User: My target is a DUF1573 domain-containing protein: MKKLLFIGAFAFVGLGFLSAQEIELSESTVDLGNVKLGGKAIATVKVKNTGDKPLIISEAKASCGCTVPKYPKEPIAPGKSADMTVEYTTTSKAGAFNKTVTLSSNAVTEGRKIFRIKGVVE

My starting design is a 91-residue minibinder: SLLEKAIKILKIAIKINRKILKILEKKLKILKYLLPIAKKEYKYYAAQGYDDAEEYYNKVWNKHNHTKRLIEQYKKQIAANIIATIILKNQ

Backbone model:
């Protein structure tokens, strides 16, 4: 009886038992609003592990040096969130900006997660 | 008879998982072809200063990596199903 129940659980067709670590961001686009020319702006994004294994972020890369992400270095436990900050330093140019940040992690579906920062330099 | 039913279920699971694995392996071949093309496209647009140049490349990369992980997982599952079948046949 117990052997057959245990073996029946072993016989599953592949998809329902495939556990993974997954990444979800609180926002896909962070609006920094108006940033004075020569100034800086900082925004915070929550990074959530929606999977059932530890999520480990290995890198955060911005599209330009004007944008400096700081990501949580410790593993994010299943169901938990951690904060990431993004610092934008203005360039010599006023106007609208839209920059990308790529988070690299061990997430199974989106090992490279893209989000954007936007705003207006005045 | 319960033992025979369990063996039959395992054999069906192996057959289905092998079919899924074949589909995933075909998908991986396509993604392996697309990946260097997407990378070249990324580098071309990034050199011209487009901030969103990496988006398509990262999408292809994510599909490639996810497909590789699924293939690994299905191979492990098929092996486990085969081992379980052998154990039950020796009862």
């Amino acid at each position: 009886m117990k052997k057959l129940l245990f073996i029946g659980a072993f016989a599953f067709v592949g998809l329902g038992f495939l556990s993974a670590q997954e990444i979800e961001l609180s926002e896909s686009t962070v609006d920094l609003g108006n940033v004075k020319l020569g100034g800086k702006a900082i925004a915070t994004v929550k990074v959530k592990n929606t999977g059932d294994k530890p999520l480990i972020i290995s890198e955060a890369k911005a599209s330009c040096g004007c944008t400096v992400p700081k990501y949580p270095k410790e593993p994010i436990a299943p169901g938990k969130s951690a904060d990431m900050t993004v610092e934008y330093t203005t360039t010599s140019k006023a106007g609208a900006f839209n920059k990308t940040v790529t988070l690299s992690s061990n997430a199974v579906t989106e090992g490279r997660k893209i989000f954007r920062i936007k705003g207006v330099v005045e | 008879s319960l033992l025979e039913k369990a063996i039959k279920i395992l054999k069906i699971a192996i057959k289905i998982n092998r079919k899924i694995l074949k589909i995933l392996e075909k998908k991986l071949k396509i993604l392996k072809y697309l990946l260097p093309i997407a990378k070249k496209e990324y580098k071309y647009y990034a050199a011209q200063g487009y901030d969103d140049a990496e988006e398509y490349y990262n999408k292809v990369w994510n599909k490639h990596n996810h497909t590789k992980r699924l293939i690994e997982q299905y191979k492990k599952q098929i092996a486990a199903n085969i081992i379980a079948t052998i154990i039950l046949k020796n009862q």

Where do they meet?

Expert: The binder's two helices lie against a largely hydrophobic stretch of the target, from Ile7 to Leu18. Its second helix and connecting loop also reach a more polar region around the target's Lys99, Arg112 and Arg116. Every structure and binding effect here is predicted by computation rather than measured.

User: The first candidate changes glutamate 55 to valine and asparagine 81 to glutamine, both in the second helix. Glu55 touches the target's Ile114 and forms a salt bridge with its Arg116, while Asn81 hydrogen-bonds to its Phe10 backbone. How is the bound state affected?

Expert: It is predicted to be stabilised, so this becomes the working design. Val55 only grazes the target's Arg116, which pairs with the binder's Asp52 instead. The longer Gln81 reaches the target backbone at both Phe10 and Phe12. Either change could be responsible.

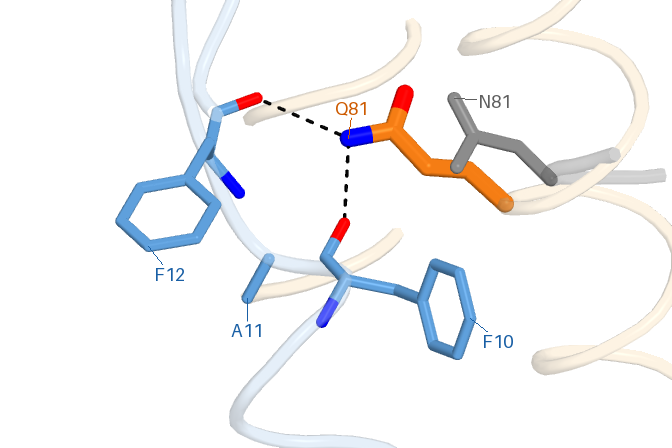
Asparagine 81 to glutamine, with the old side chain gray, the new one orange, and the target's Phe10, Ala11 and Phe12 blue. Only one of the repeated predictions is pictured each time, with dashes for its possible hydrogen bonds; the description keeps to bonds found in a majority of the models.

User: Arg69, in the second helix, touches the target's Val108 and hydrogen-bonds to its Ser19 backbone. Is arginine 69 to phenylalanine worth synthesizing for tighter binding?

Expert: Likely yes: predicted binding improves, and the working design takes the change. Phe69 rests against the target's Leu18, Ala20 and Val108. These nonpolar neighbours probably suit an aromatic ring better than a charged group.

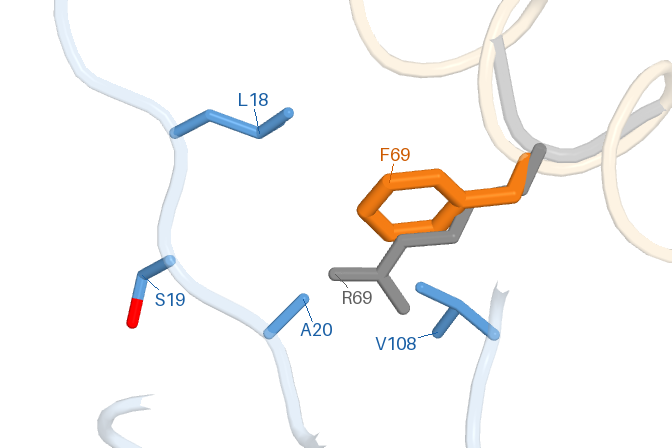
Arginine 69 to phenylalanine, beside the target's Leu18, Ser19, Ala20 and Val108.

User: Val55 now touches the target's Ile114, and Phe69 covers that nonpolar patch. With valine 55 to methionine and phenylalanine 69 to glutamate, is binding tighter or looser?

Expert: Looser, by prediction, so neither is kept. Met55 skims the target's Ile114 and Arg116, while Glu69 retains only Val108 of the target patch. Putting a charge against a nonpolar surface is a plausible cost, though methionine may contribute.

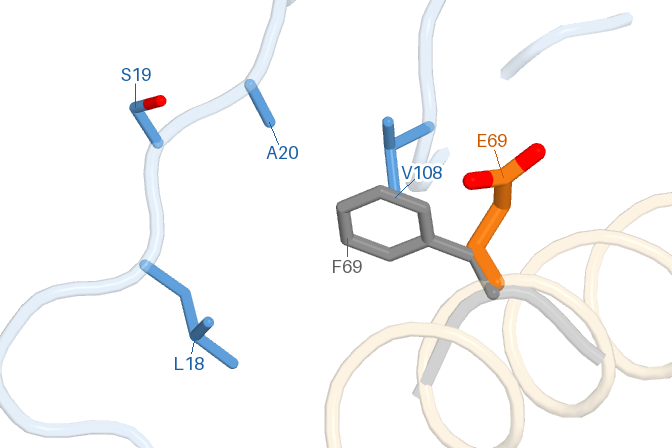
Phenylalanine 69 to glutamate, near the target's Leu18, Ala20 and Val108.

User: Gln81 lies against the target's Phe10 and bonds to the backbone there and at Phe12. What does returning glutamine 81 to asparagine do to the bound state?

Expert: Its computed stability is about the same, and Gln81 stays. Asn81 keeps only the bond to the target's Phe10. The extra bond seems to matter little, which points to Val55 as the likelier source of the first candidate's gain.

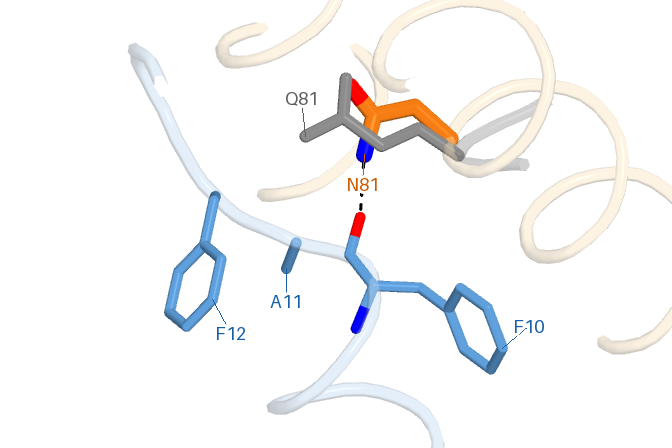
Glutamine 81 to asparagine, with the target's Phe10, Ala11 and Phe12.

User: Glu54, early in the second helix, hydrogen-bonds to the target's Thr100 and Thr102. Is glutamate 54 to alanine worth making?

Expert: Yes, it is expected to bind more tightly, and it joins the working design. Ala54 hardly reaches the target's Thr102, but the binder's Asp51 gains packing against the target's Ser63 and Lys99. Perhaps the small side chain lets the loop settle, or glutamate's bonds do not repay the cost of shedding its water.

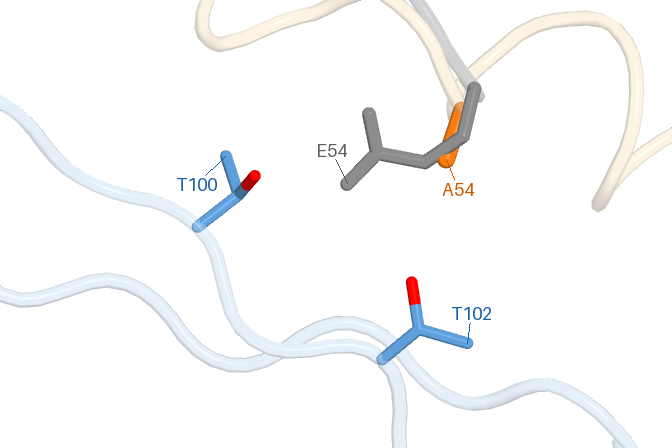
Glutamate 54 to alanine, beside the target's Thr100 and Thr102.

User: Does glutamine 81 to arginine, replacing the side chain that bonds to the target's Phe10 and Phe12, tighten or loosen binding?

Expert: Neither; predicted binding is similar, so Gln81 remains. Arg81 finds no lasting partner, and the first helix loses contacts with the target's Ala11 and Val13. The contacts do not explain why this costs so little.

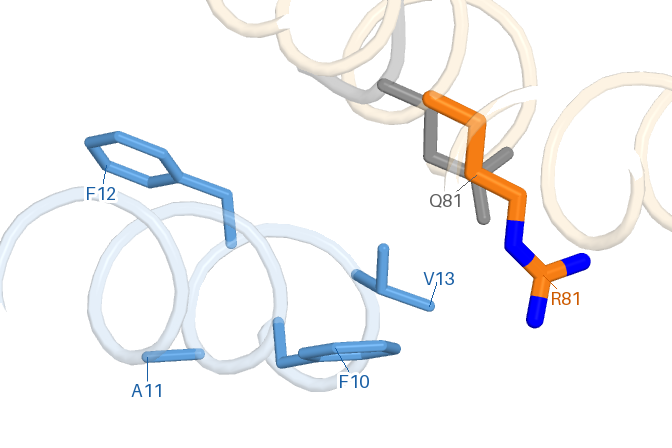
Glutamine 81 to arginine, alongside the target's Phe10 through Val13.

User: The next candidate combines histidine 66 to phenylalanine with glutamine 81 to asparagine. His66, in the second helix, touches the target's Thr109, and Gln81 has its backbone bonds. How does the bound state respond?

Expert: It is essentially unaltered in the model, and neither change is adopted. Phe66 touches the target's Val108 and Thr109, while Asn81 only brushes the target's Phe10 through Phe12. Both changes may be neutral, or small effects may cancel.

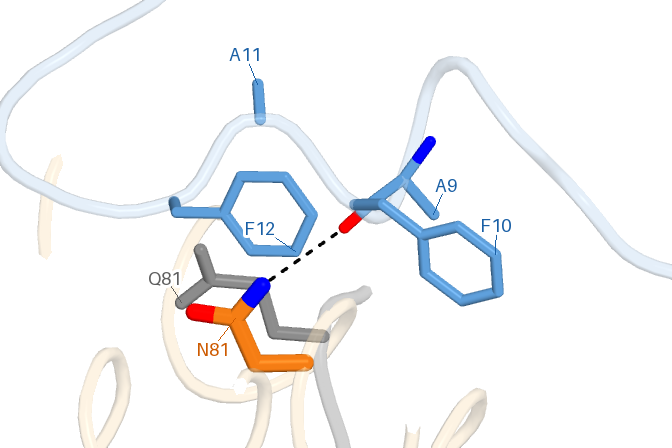
Glutamine 81 to asparagine, near the target's Ala9 through Phe12.

User: Gln77, in the second helix, lightly touches the target's Phe10, Phe12 and Gly14 through Gly16. Should I synthesize glutamine 77 to leucine for tighter binding?

Expert: Probably not; predicted binding looks unchanged. Leu77 settles against the target's Phe12 and Leu15, a reasonable hydrophobic match that brings no evident benefit.

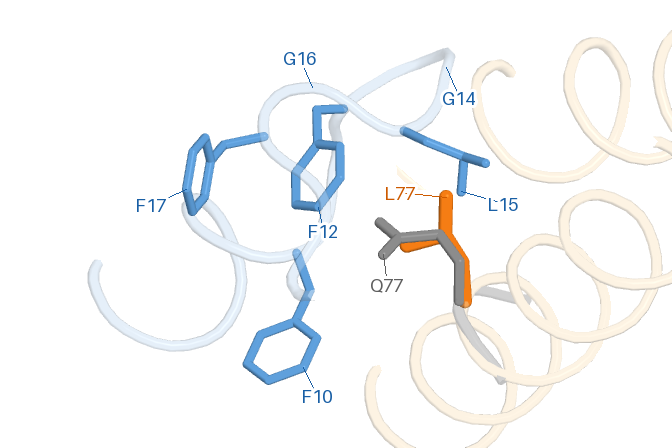
Glutamine 77 to leucine, among target residues including Phe10, Phe12 and Leu15.

User: From the same light contacts, does glutamine 77 to tyrosine bind more tightly or more loosely?

Expert: It is modelled to bind about as well, so Gln77 stays. Tyr77 just skims the target's Gly14 and Phe17. With amide, aliphatic and aromatic side chains faring alike, this position probably contributes little.

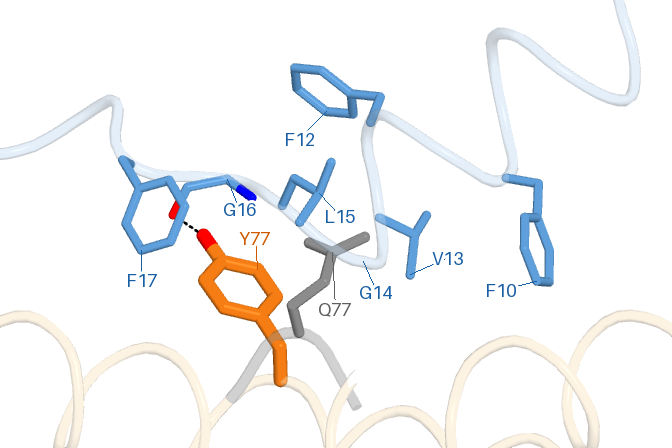
Glutamine 77 to tyrosine, with target residues including Phe12, Gly14 and Phe17.

User: Asp52, in the binder's loop, forms a salt bridge with the target's Arg116. How would you characterise the impact of aspartate 52 to leucine?

Expert: The bound state is predicted to be destabilised, so Asp52 is retained. Leu52 makes only glancing contact with the target's Thr100 and Arg116. It probably gives up the charge pairing without gaining useful packing.

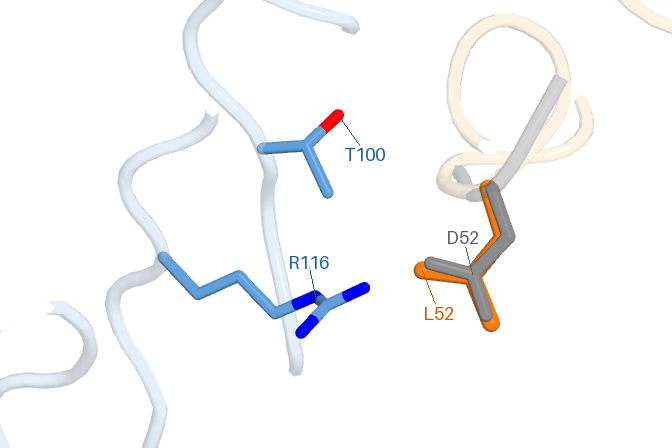
Aspartate 52 to leucine, beside the target's Thr100 and Arg116.

User: Trp61, in the second helix, lies against the target's Gly111 and Arg112. Is tryptophan 61 to tyrosine worth making?

Expert: Probably not, since computed binding is much the same. Tyr61 covers the same target residues, suggesting that either flat ring serves. The working design keeps Trp61.

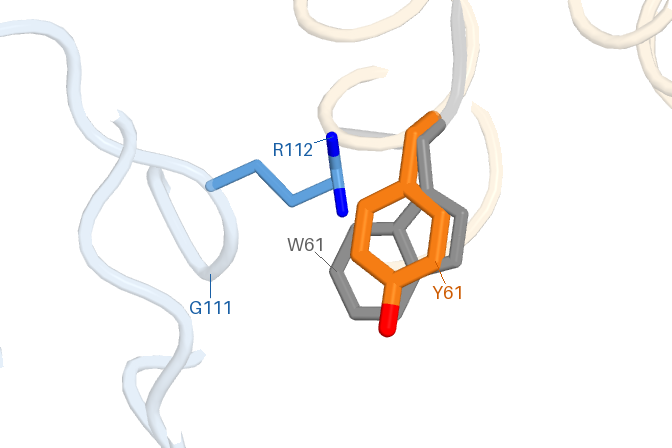
Tryptophan 61 to tyrosine, with the target's Gly111 and Arg112.

User: Ala6, in the first helix, touches the target's Ile7. Asp51, in the loop, touches the target's Asn98, hydrogen-bonds to its Ser63, pairs with its Lys99 and makes a backbone bond to its Thr100. Do alanine 6 to leucine and aspartate 51 to leucine together tighten or loosen binding?

Expert: Predicted binding is far looser, and both are discarded. Leu6 has no stable target contact, and Leu51 merely rests on the target's Ser63. The binder's Tyr57 also loses contact with the target's Arg112. Dismantling the polar network of Asp51 is a likely cause, but added bulk at position 6 may share the blame.

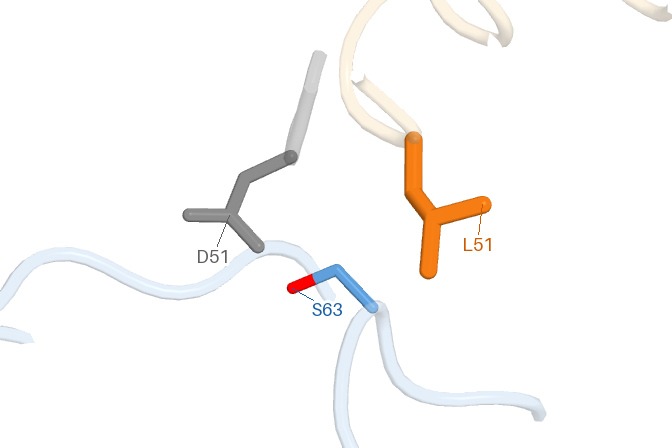
Aspartate 51 to leucine near the target's Ser63, with the old binder laid onto the new pose.

User: Tyr74, in the second helix, contacts the target's Gly14 and Leu15. What does tyrosine 74 to isoleucine do to the bound state?

Expert: Its predicted stability hardly moves, so Tyr74 stays. Ile74 still meets the target's Leu15, which gains contact with the binder's Leu70 and loses it with Gln73. Nonpolar contact here apparently does not require a ring.

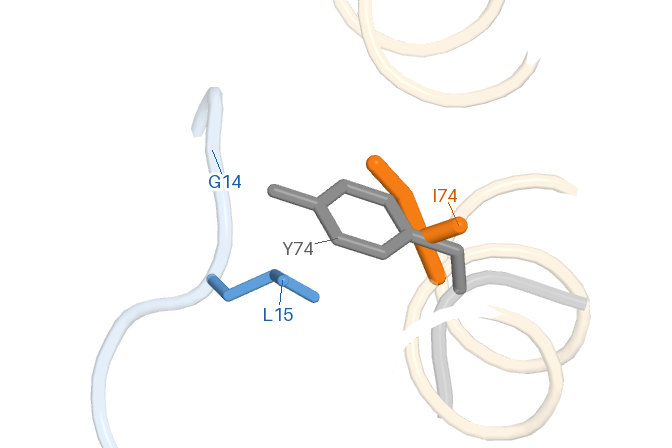
Tyrosine 74 to isoleucine, beside the target's Gly14 and Leu15.

User: Tyr42, in the first helix, grazes the target's Lys61 and Arg112. Does tyrosine 42 to phenylalanine merit synthesis?

Expert: Probably not; expected affinity is about the same, and Tyr42 remains. Phe42 still brushes the target's Arg112, so the hydroxyl seems dispensable.

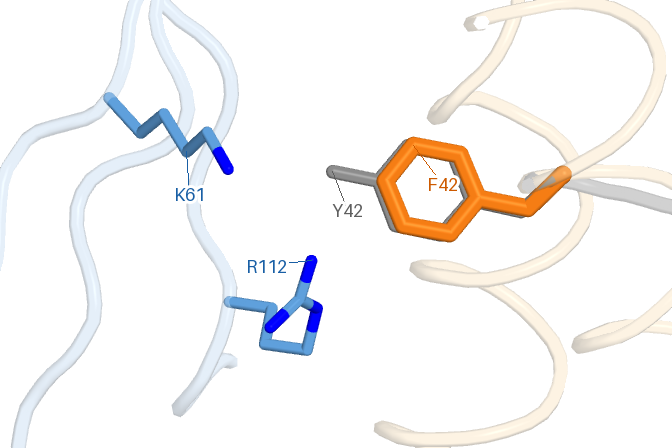
Tyrosine 42 to phenylalanine, near the target's Lys61 and Arg112.

User: Ile9, in the first helix, just reaches the target's Ala11, and the terminal Gln91 hydrogen-bonds to the target's Lys3. Is binding tighter or looser with isoleucine 9 to glutamine and glutamine 91 to glutamate?

Expert: Neither, by prediction, so the working design stands. Gln9 remains marginal, while Glu91 packs against the target's Lys3 and forms a salt bridge. At a chain end, water and mobility may blunt such a pairing.

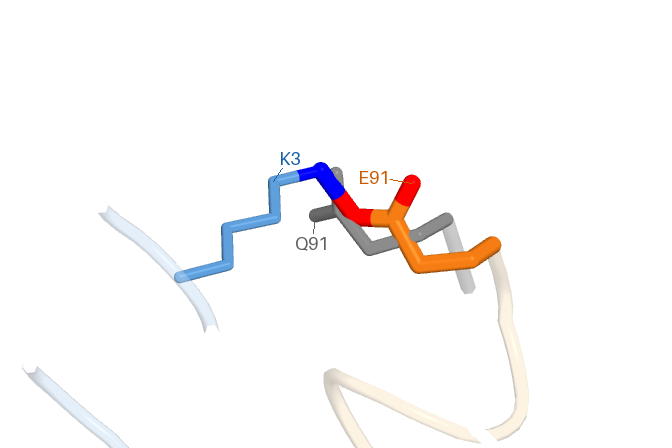
Glutamine 91 to glutamate, beside the target's Lys3.

User: Phe69 currently touches the target's Ala20 and Val108, and Gln91 bonds to its Lys3. How do phenylalanine 69 to arginine and glutamine 91 to asparagine affect the bound state?

Expert: It is strongly destabilised in the prediction, and neither is kept. Arg69 touches the target's Val108 and bonds to its Ser19 backbone, but no longer rests on its Ala20. Asn91 bonds through its own backbone to the target's Lys3. Losing the ring probably matters most, given the earlier comparison at position 69 alone, although Asn91 is not tested separately.

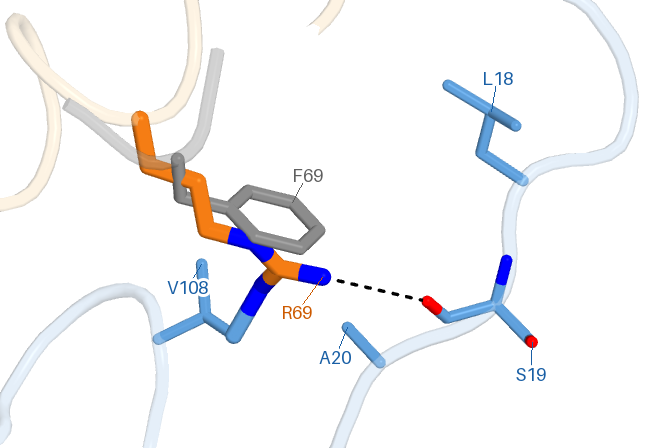
Phenylalanine 69 to arginine, with the target's Leu18, Ser19, Ala20 and Val108.

User: Tyr57, in the second helix, rests against the target's Arg112. Is tyrosine 57 to isoleucine worth synthesizing?

Expert: No, it is predicted to bind worse, so Tyr57 stays. Ile57 has no persistent target contact, and the binder's Asn58 loses its hydrogen bond to the target's Arg112. The ring may hold that arginine in position for its other partners.

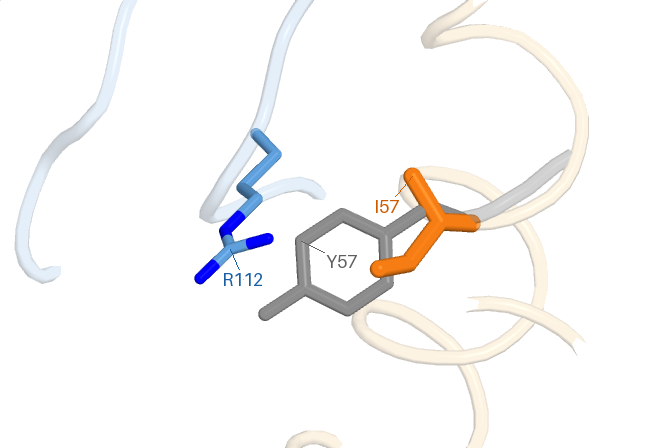
Tyrosine 57 to isoleucine, beside the target's Arg112.

User: With Ala54 in place, Gln81 still bonds to the target's Phe10 and Phe12. Does glutamine 81 to asparagine alone now tighten or loosen binding?

Expert: Neither; computed binding is comparable, and Gln81 is retained. Asn81 only skims those target residues, again suggesting that the bonds add little.

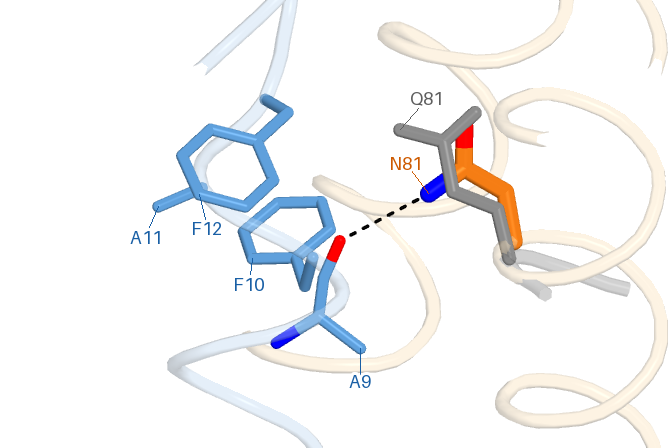
Glutamine 81 to asparagine, alongside the target's Ala9, Phe10, Ala11 and Phe12.

User: Which design is best overall?

Expert: The one carrying glutamate 54 to alanine, glutamate 55 to valine, arginine 69 to phenylalanine and asparagine 81 to glutamine: SLLEKAIKILKIAIKINRKILKILEKKLKILKYLLPIAKKEYKYYAAQGYDDAAVYYNKVWNKHNHTKFLIEQYKKQIAAQIIATIILKNQ

It is predicted to bind far better than the start, with a confidently modelled interface.

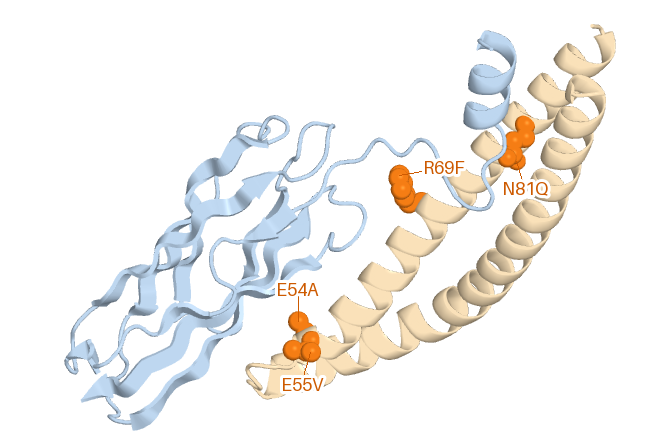
The whole final complex, with the target pale blue, the binder pale orange and side chains that differ from the start as orange spheres.

User: What does this target want from a binder?

Expert: The predictions favor a nonpolar ring at binder position 69, against the target's Ala20 and Val108, and tyrosine at 57, against its Arg112. They favor aspartates in the binder's loop, at 52 for the target's Arg116 and probably at 51 for its Lys99. Acidic residues do not suit every nearby position, however: alanine is preferred at 54 and, less certainly, valine at 55.

Either tryptophan or tyrosine serves at binder position 61, while 42, 74, 77 and 81 tolerate the alternatives tried without gaining from them. The predictions argue against a charge at 69, leucine in place of the loop's aspartates, and removing the ring at 57. An added hydrogen bond or salt bridge is not enough by itself to expect tighter binding.